# Shaping a nanobody against PatD

The target is PatD, a heterocyst frequency control protein from cyanobacteria, and the sequence here may be just one domain of it. The binder is a nanobody. Every structure and binding outcome that follows is computed, not measured.

Target sequence: MLSRYQQRYQEFAQLLEGLQLQAANSVLAGGKLRQSVQQAQQFFGQQLLTLDSSDLSPVQEAQIRAYQTEISKQLQLLGMDVRFLQAARAQATATNRQTQLKSRIETLLSYCNTIVELA

Starting nanobody: QVQLQESGGGLVQAGGSLRLSCAASGSISSFKYMDWDRQAPGKQRELVATINSLGVTQYADSVKGRFTISRDNAKNTVYLQMNSLKPEDTAVYYCNAIKSLGGGGEEEYWGQGTQVTVSS

Residues are numbered sequentially along each chain, not by an antibody scheme.

The starting design sits against a mostly helical surface, using all three binding loops (CDRs). In CDR1, Tyr33 rests on target Met80 and Arg83, while Asp35 forms a salt bridge with that arginine. CDR2 covers target Gln76, Leu77, Met80 and Phe84 and reaches Arg97. In CDR3, Asn96 and Ile98 meet target Arg83, and Glu106 pairs with target Arg34. Framework residues Gln44 and Leu47 add further packing.

Each variant is compared with the reference, meaning the best design so far. All mutations are in the binder.

## CDR1 and CDR3

Problem: Good or bad for binding: Asp35 to Leu?

Solution: Bad, by prediction. Asp35 in CDR1 offers a negative charge to target Arg83. Leucine is similar in shape but cannot form a salt bridge, and the variant finds no reliable position on the target. The charge probably matters, and we keep the starting design.

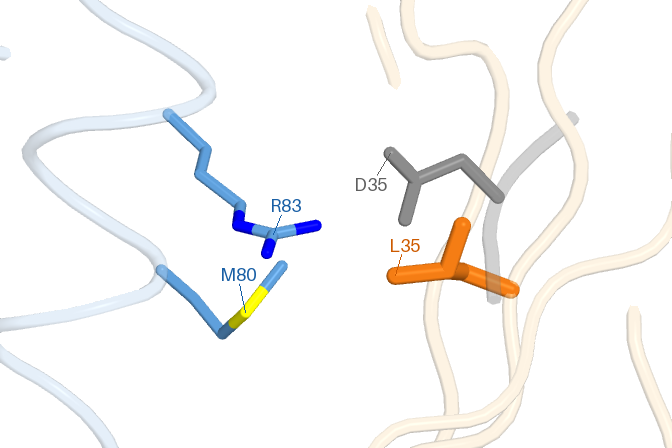
Asp35 to Leu near target Met80 and Arg83, with the old side chain gray, the new one orange and target residues blue. Here and below, any dashes link polar atoms that lie close in one sampled model; a bond that most other predictions lack is treated as absent in the text.

Problem: Would Gly104 to Ala strengthen how the binder grips the target?

Solution: No, predicted binding stays roughly where it was. Gly104 in CDR3 only grazes target Gln38, and alanine only grazes target Gln35. An extra methyl group seems to have little to do here, and the reference stands.

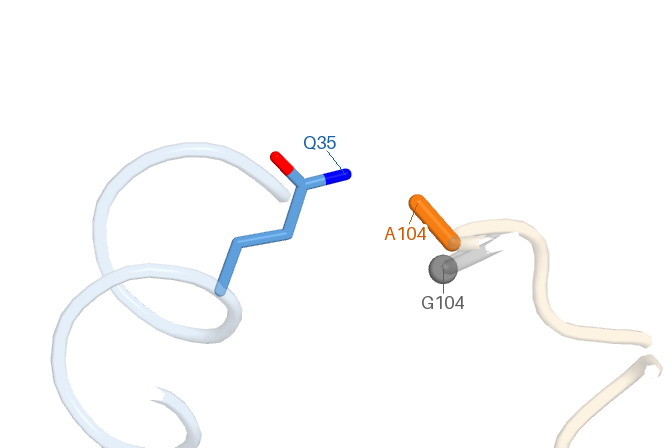
Gly104 to Ala near target Gln35, with the old binder laid onto the new pose.

Problem: Would the binder bind better or worse after Tyr33 to His?

Solution: Worse, according to the prediction. Tyrosine lays a broad ring against target Met80 and Arg83, whereas the histidine variant cannot be placed with confidence. A smaller, more polar ring may cover those long side chains less well. Tyr33 stays.

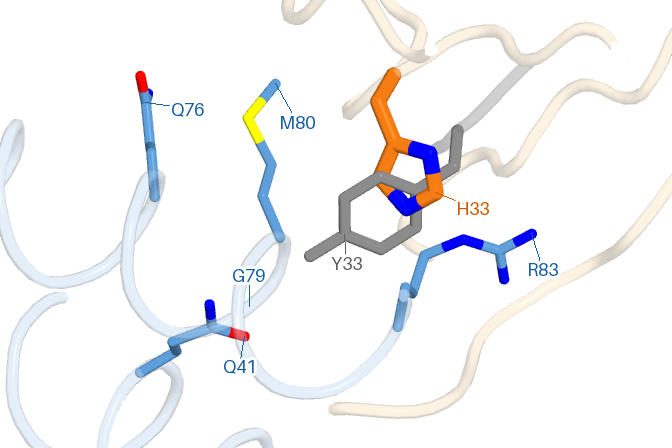
Tyr33 to His among target Gln41, Gln76, Gly79, Met80 and Arg83.

Problem: Good or bad for binding: Glu106 to Gly?

Solution: Bad, as modelled. Glu106 ties CDR3 to target Arg34 through a salt bridge. Glycine removes the charge, and no dependable binding arrangement emerges. It may also loosen the loop, an effect we cannot separate from the lost pairing. We keep the glutamate.

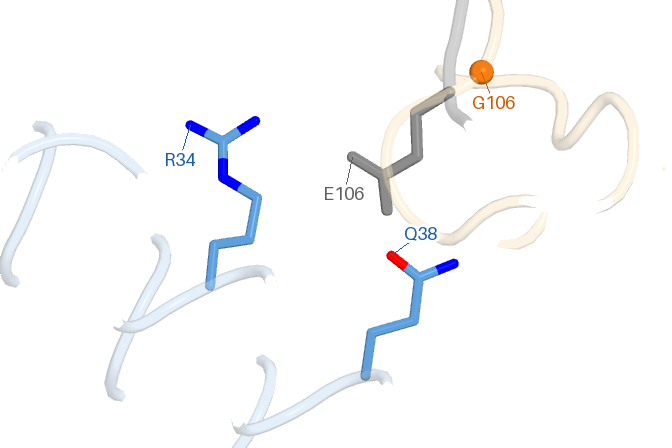
Glu106 to Gly near target Arg34 and Gln38, with the variant laid onto the earlier pose.

Problem: Would Tyr33 to Leu strengthen the binder's grip?

Solution: No, it weakens the predicted grip. With the ring that lay against target Met80 and Arg83 gone, the binder's placement becomes uncertain. Hydrophobic character alone is apparently not enough, so tyrosine remains.

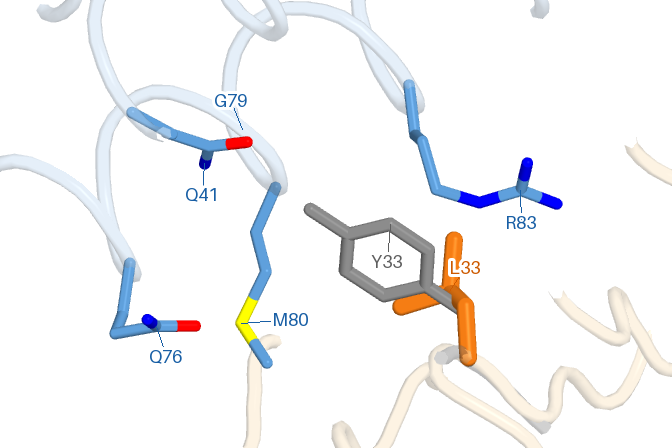
Tyr33 to Leu, laid onto the earlier pose, near target Gln41, Gln76, Gly79, Met80 and Arg83.

Problem: Would binding be better or worse after Asp35 to Tyr?

Solution: Worse, the prediction says. Tyrosine gives up the salt bridge to target Arg83, and no convincing complex results. Aromatic rings can stack against arginine, but neither this ring nor leucine replaces the aspartate. The site seems to prefer a compact acid, which we retain.

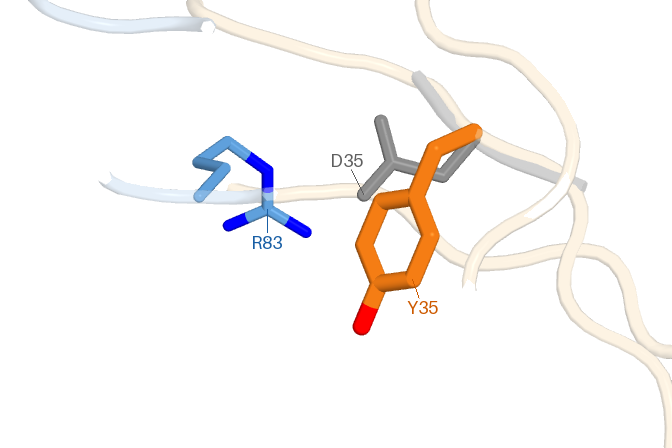
Asp35 to Tyr beside target Arg83, with the variant laid onto the earlier pose.

## The helix around target Gln76 and Met80

Problem: Good or bad for binding: Asn52 to Ser?

Solution: Good, by prediction, and this variant becomes the reference. Asn52 in CDR2 hydrogen-bonds to target Gln76 and leans on Met80. Serine keeps the bond and drops the Met80 contact.

The effects spread to CDR1: binder Lys32 and Tyr33 gain hydrogen bonds to target Gln41, and Tyr33 gains another to the backbone of target Gln76. Meanwhile, binder Gln44 leaves target Arg89, and binder Leu47 leaves target Ala87. The shorter side chain plausibly lets the nanobody settle differently, trading framework packing for hydrogen bonds.

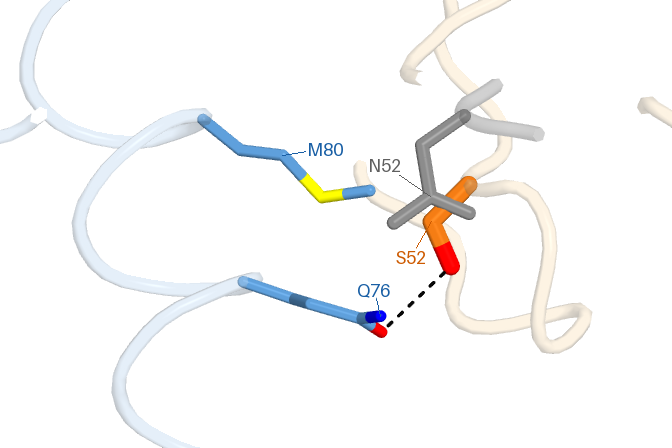
Asn52 to Ser beside target Gln76 and Met80.

Problem: Would Ser52 to Thr strengthen the hold on the target?

Solution: No, it weakens the modelled hold. Threonine preserves the hydrogen bond to target Gln76 and adds packing against Gln76 and Met80. More contact need not mean a better fit: like asparagine, threonine may take up room the binder needs to settle. Serine stays.

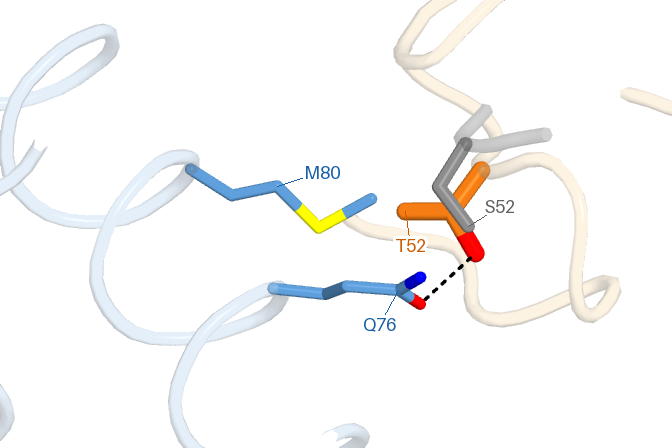
Ser52 to Thr beside target Gln76 and Met80.

Problem: Would the binder bind better or worse after Tyr33 to Trp?

Solution: Worse, as computed. In the reference, Tyr33 hydrogen-bonds to target Gln41 and the Gln76 backbone while lying against Gly79, Met80 and Arg83. Tryptophan touches Gln76, Gly79 and Met80 but loses both bonds and the Arg83 contact. Binder Glu106 also stops packing against target Gln38. The larger ring seems unable to reproduce tyrosine's geometry, and we set it aside.

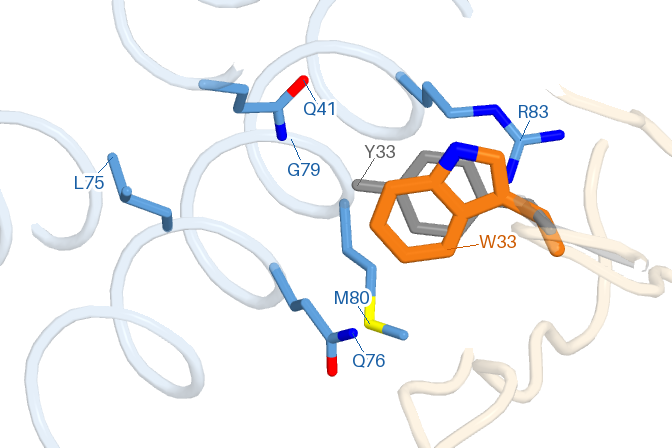
Tyr33 to Trp among target Gln41, Gln76, Gly79, Met80 and Arg83.

Problem: Good or bad for binding: Leu54 to Arg?

Solution: Bad, by prediction. Leu54 in CDR2 rests against target Gln76. Arginine does too, and adds a hydrogen bond to target Ser72, while binder Gln44 regains target Arg89. These contacts do not explain the decline, though restraining a long, charged side chain may carry a cost. Leucine remains.

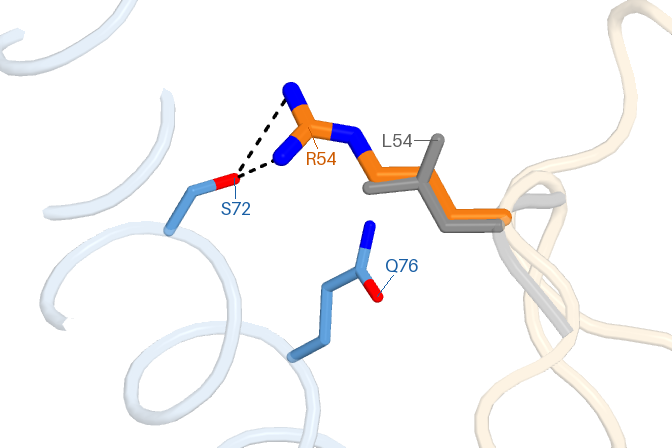
Leu54 to Arg near target Ser72 and Gln76.

Problem: Would Gln58 to Met strengthen how the binder grips the target?

Solution: Yes, it strengthens predicted binding, and Met58 joins Ser52 in the reference. Before the mutation, this CDR2 glutamine touches target Leu77, Met80 and Phe84 and hydrogen-bonds to Asp81 and Arg97. Methionine gives up those bonds and nestles against Met80, Asp81 and Phe84. Target Arg97 now forms a salt bridge with Asp61 of the binder's framework. The gain may come from a better match to the hydrophobic patch, from the new charge pair, or from both.

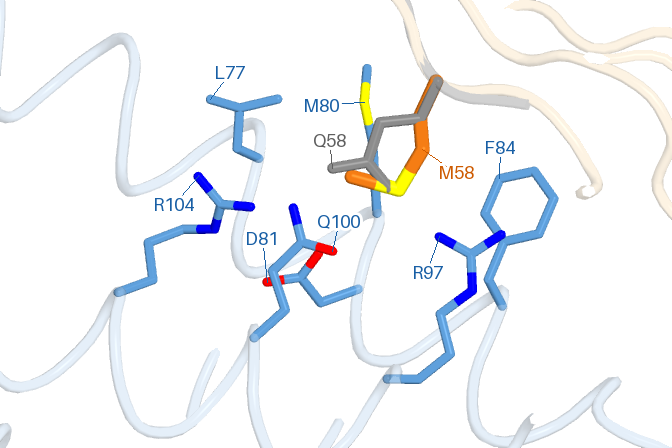
Gln58 to Met among target Leu77, Met80, Asp81, Phe84 and Arg97.

Problem: Would binding be better or worse after Ser52 to Asp?

Solution: Far worse, in the prediction. Serine hydrogen-bonds to target Gln76, whereas the aspartate variant has no trustworthy placement. Aspartate brings back roughly the bulk of asparagine and adds a charge that is probably costly to bury near target Met80. We keep serine.

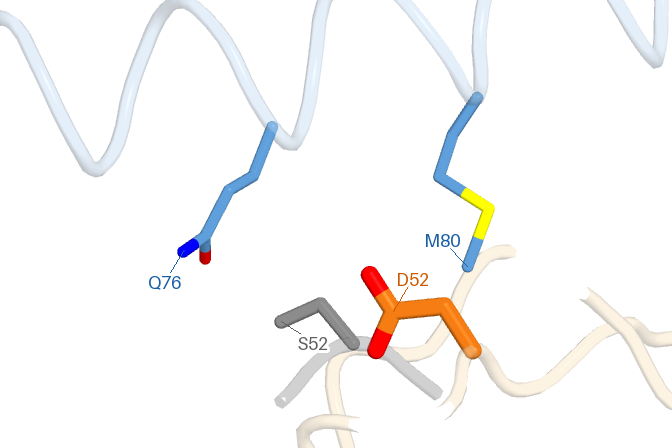
Ser52 to Asp beside target Gln76 and Met80.

## Across the three loops

Problem: Good or bad for binding: Gly104 to Asn?

Solution: Neither good nor bad, as modelled. Glycine brushes target Gln38 and Gln42. Asparagine rests against target Gln39, and the backbone of binder Gly103 gains a hydrogen bond to target Gln42. Such peripheral contacts may be worth little more than the contacts with water they replace. The reference is unchanged.

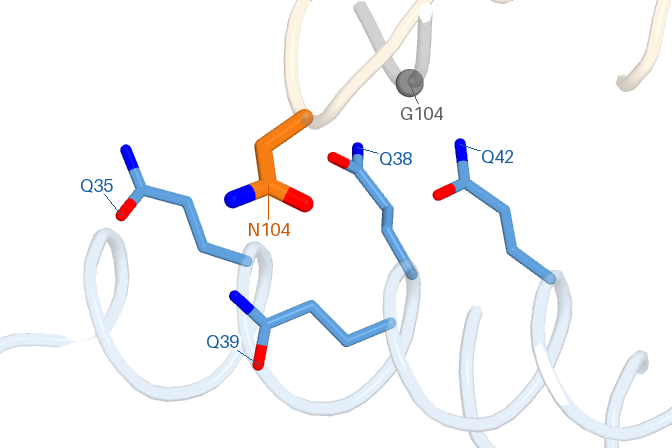
Gly104 to Asn near target Gln35, Gln38, Gln39 and Gln42.

Problem: Would Tyr59 to Arg strengthen the binder's grip?

Solution: No, computed binding stays about level. This CDR2 residue hydrogen-bonds to target Arg97 through its backbone, and arginine does the same. That likely explains why so different a side chain matters so little. Tyr59 stays.

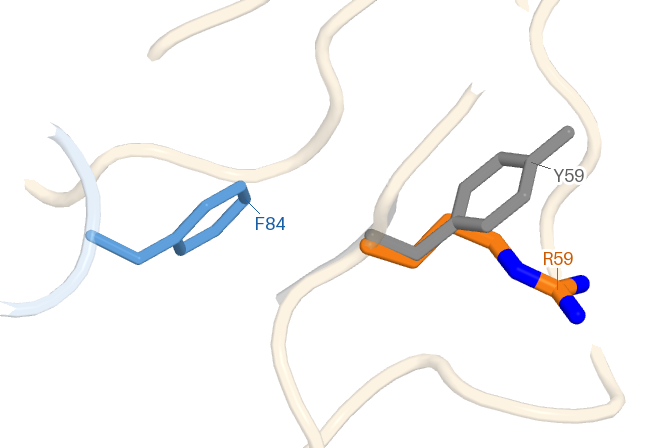
Tyr59 to Arg, shown with target Phe84.

Problem: Would the binder bind better or worse after Tyr33 to Phe?

Solution: Worse, by prediction. Phenylalanine still lies against target Gly79, Met80 and Arg83, but the hydrogen bonds to Gln41 and the Gln76 backbone disappear. Because the two residues differ only by a hydroxyl, this is good evidence that the hydroxyl contributes in its own right. We retain tyrosine.

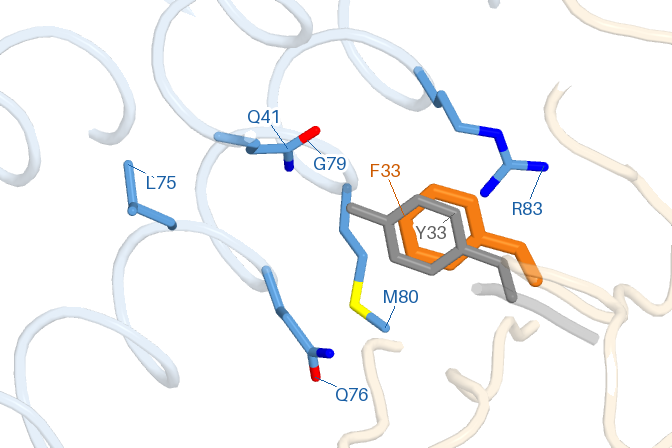
Tyr33 to Phe among target Gln41, Gln76, Gly79, Met80 and Arg83.

Problem: Good or bad for binding: Val56 to Leu?

Solution: Good, as computed, and the reference takes on Leu56. Valine in CDR2 touches target Leu77 and Met80, while leucine touches Leu77 and Lys73. Binder Leu54 also reaches target Lys73, and binder Ser53 gains a hydrogen bond to target Gln76. Lysine's hydrocarbon stem can serve as a packing surface, and the longer side chain seems to seat the loop better along this part of the helix.

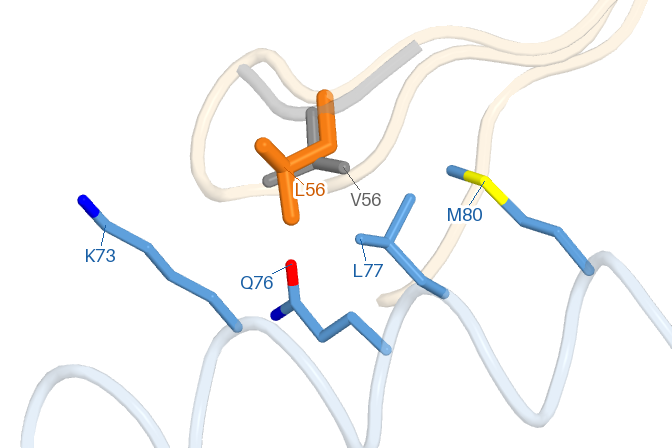
Val56 to Leu near target Lys73, Gln76, Leu77 and Met80.

Problem: In this reference, would Gly104 to Ala strengthen the grip?

Solution: No, binding is expected to stay much the same. Glycine skims target Gln42, and alanine skims Gln38 and Gln42. The backbone of binder Gly103 gains a hydrogen bond to target Gln42, as it does in the asparagine variant, again without clear benefit. The position still appears peripheral, and glycine stays.

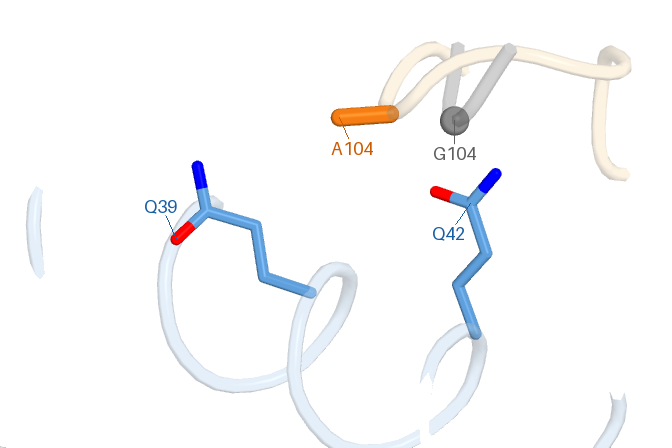
Gly104 to Ala near target Gln39 and Gln42.

## The whole interface

The best design combines Asn52 to Ser, Gln58 to Met and Val56 to Leu. It is predicted to bind far better than the starting design, although confidence in its modelled interface is only moderate.

Final nanobody: QVQLQESGGGLVQAGGSLRLSCAASGSISSFKYMDWDRQAPGKQRELVATISSLGLTMYADSVKGRFTISRDNAKNTVYLQMNSLKPEDTAVYYCNAIKSLGGGGEEEYWGQGTQVTVSS

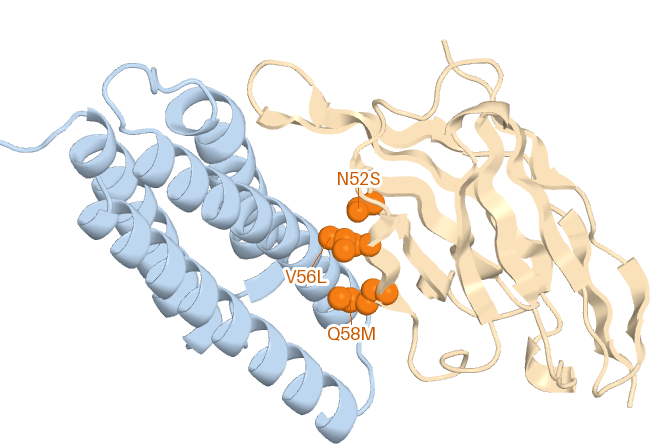
The final complex, with the target pale blue, the binder pale orange and side chains that differ from the start as orange spheres.

So what does PatD want from a binder? The predictions favor acidic side chains opposite its arginines. Binder Asp35 pairs with target Arg83 and binder Glu106 with target Arg34, and every replacement tried at those positions does worse. Binder Asp61 pairs with target Arg97 too, though its contribution is not tested alone. At binder position 33, the predictions favor tyrosine, whose ring covers target Gly79 and Met80 while its hydroxyl reaches Gln41 and the Gln76 backbone.

In CDR2, they favor a small, neutral serine at 52 facing target Gln76, leucines at 54 and 56 toward target Lys73, and methionine at 58 against target Met80 and Phe84. Binder positions 59 and 104 tolerate the mutations tried but offer no clear gain.

The changes to avoid, on these predictions, are removing the acids at 35 and 106, replacing Tyr33 even with another aromatic residue, putting arginine at 54, and adding bulk or, above all, negative charge at 52.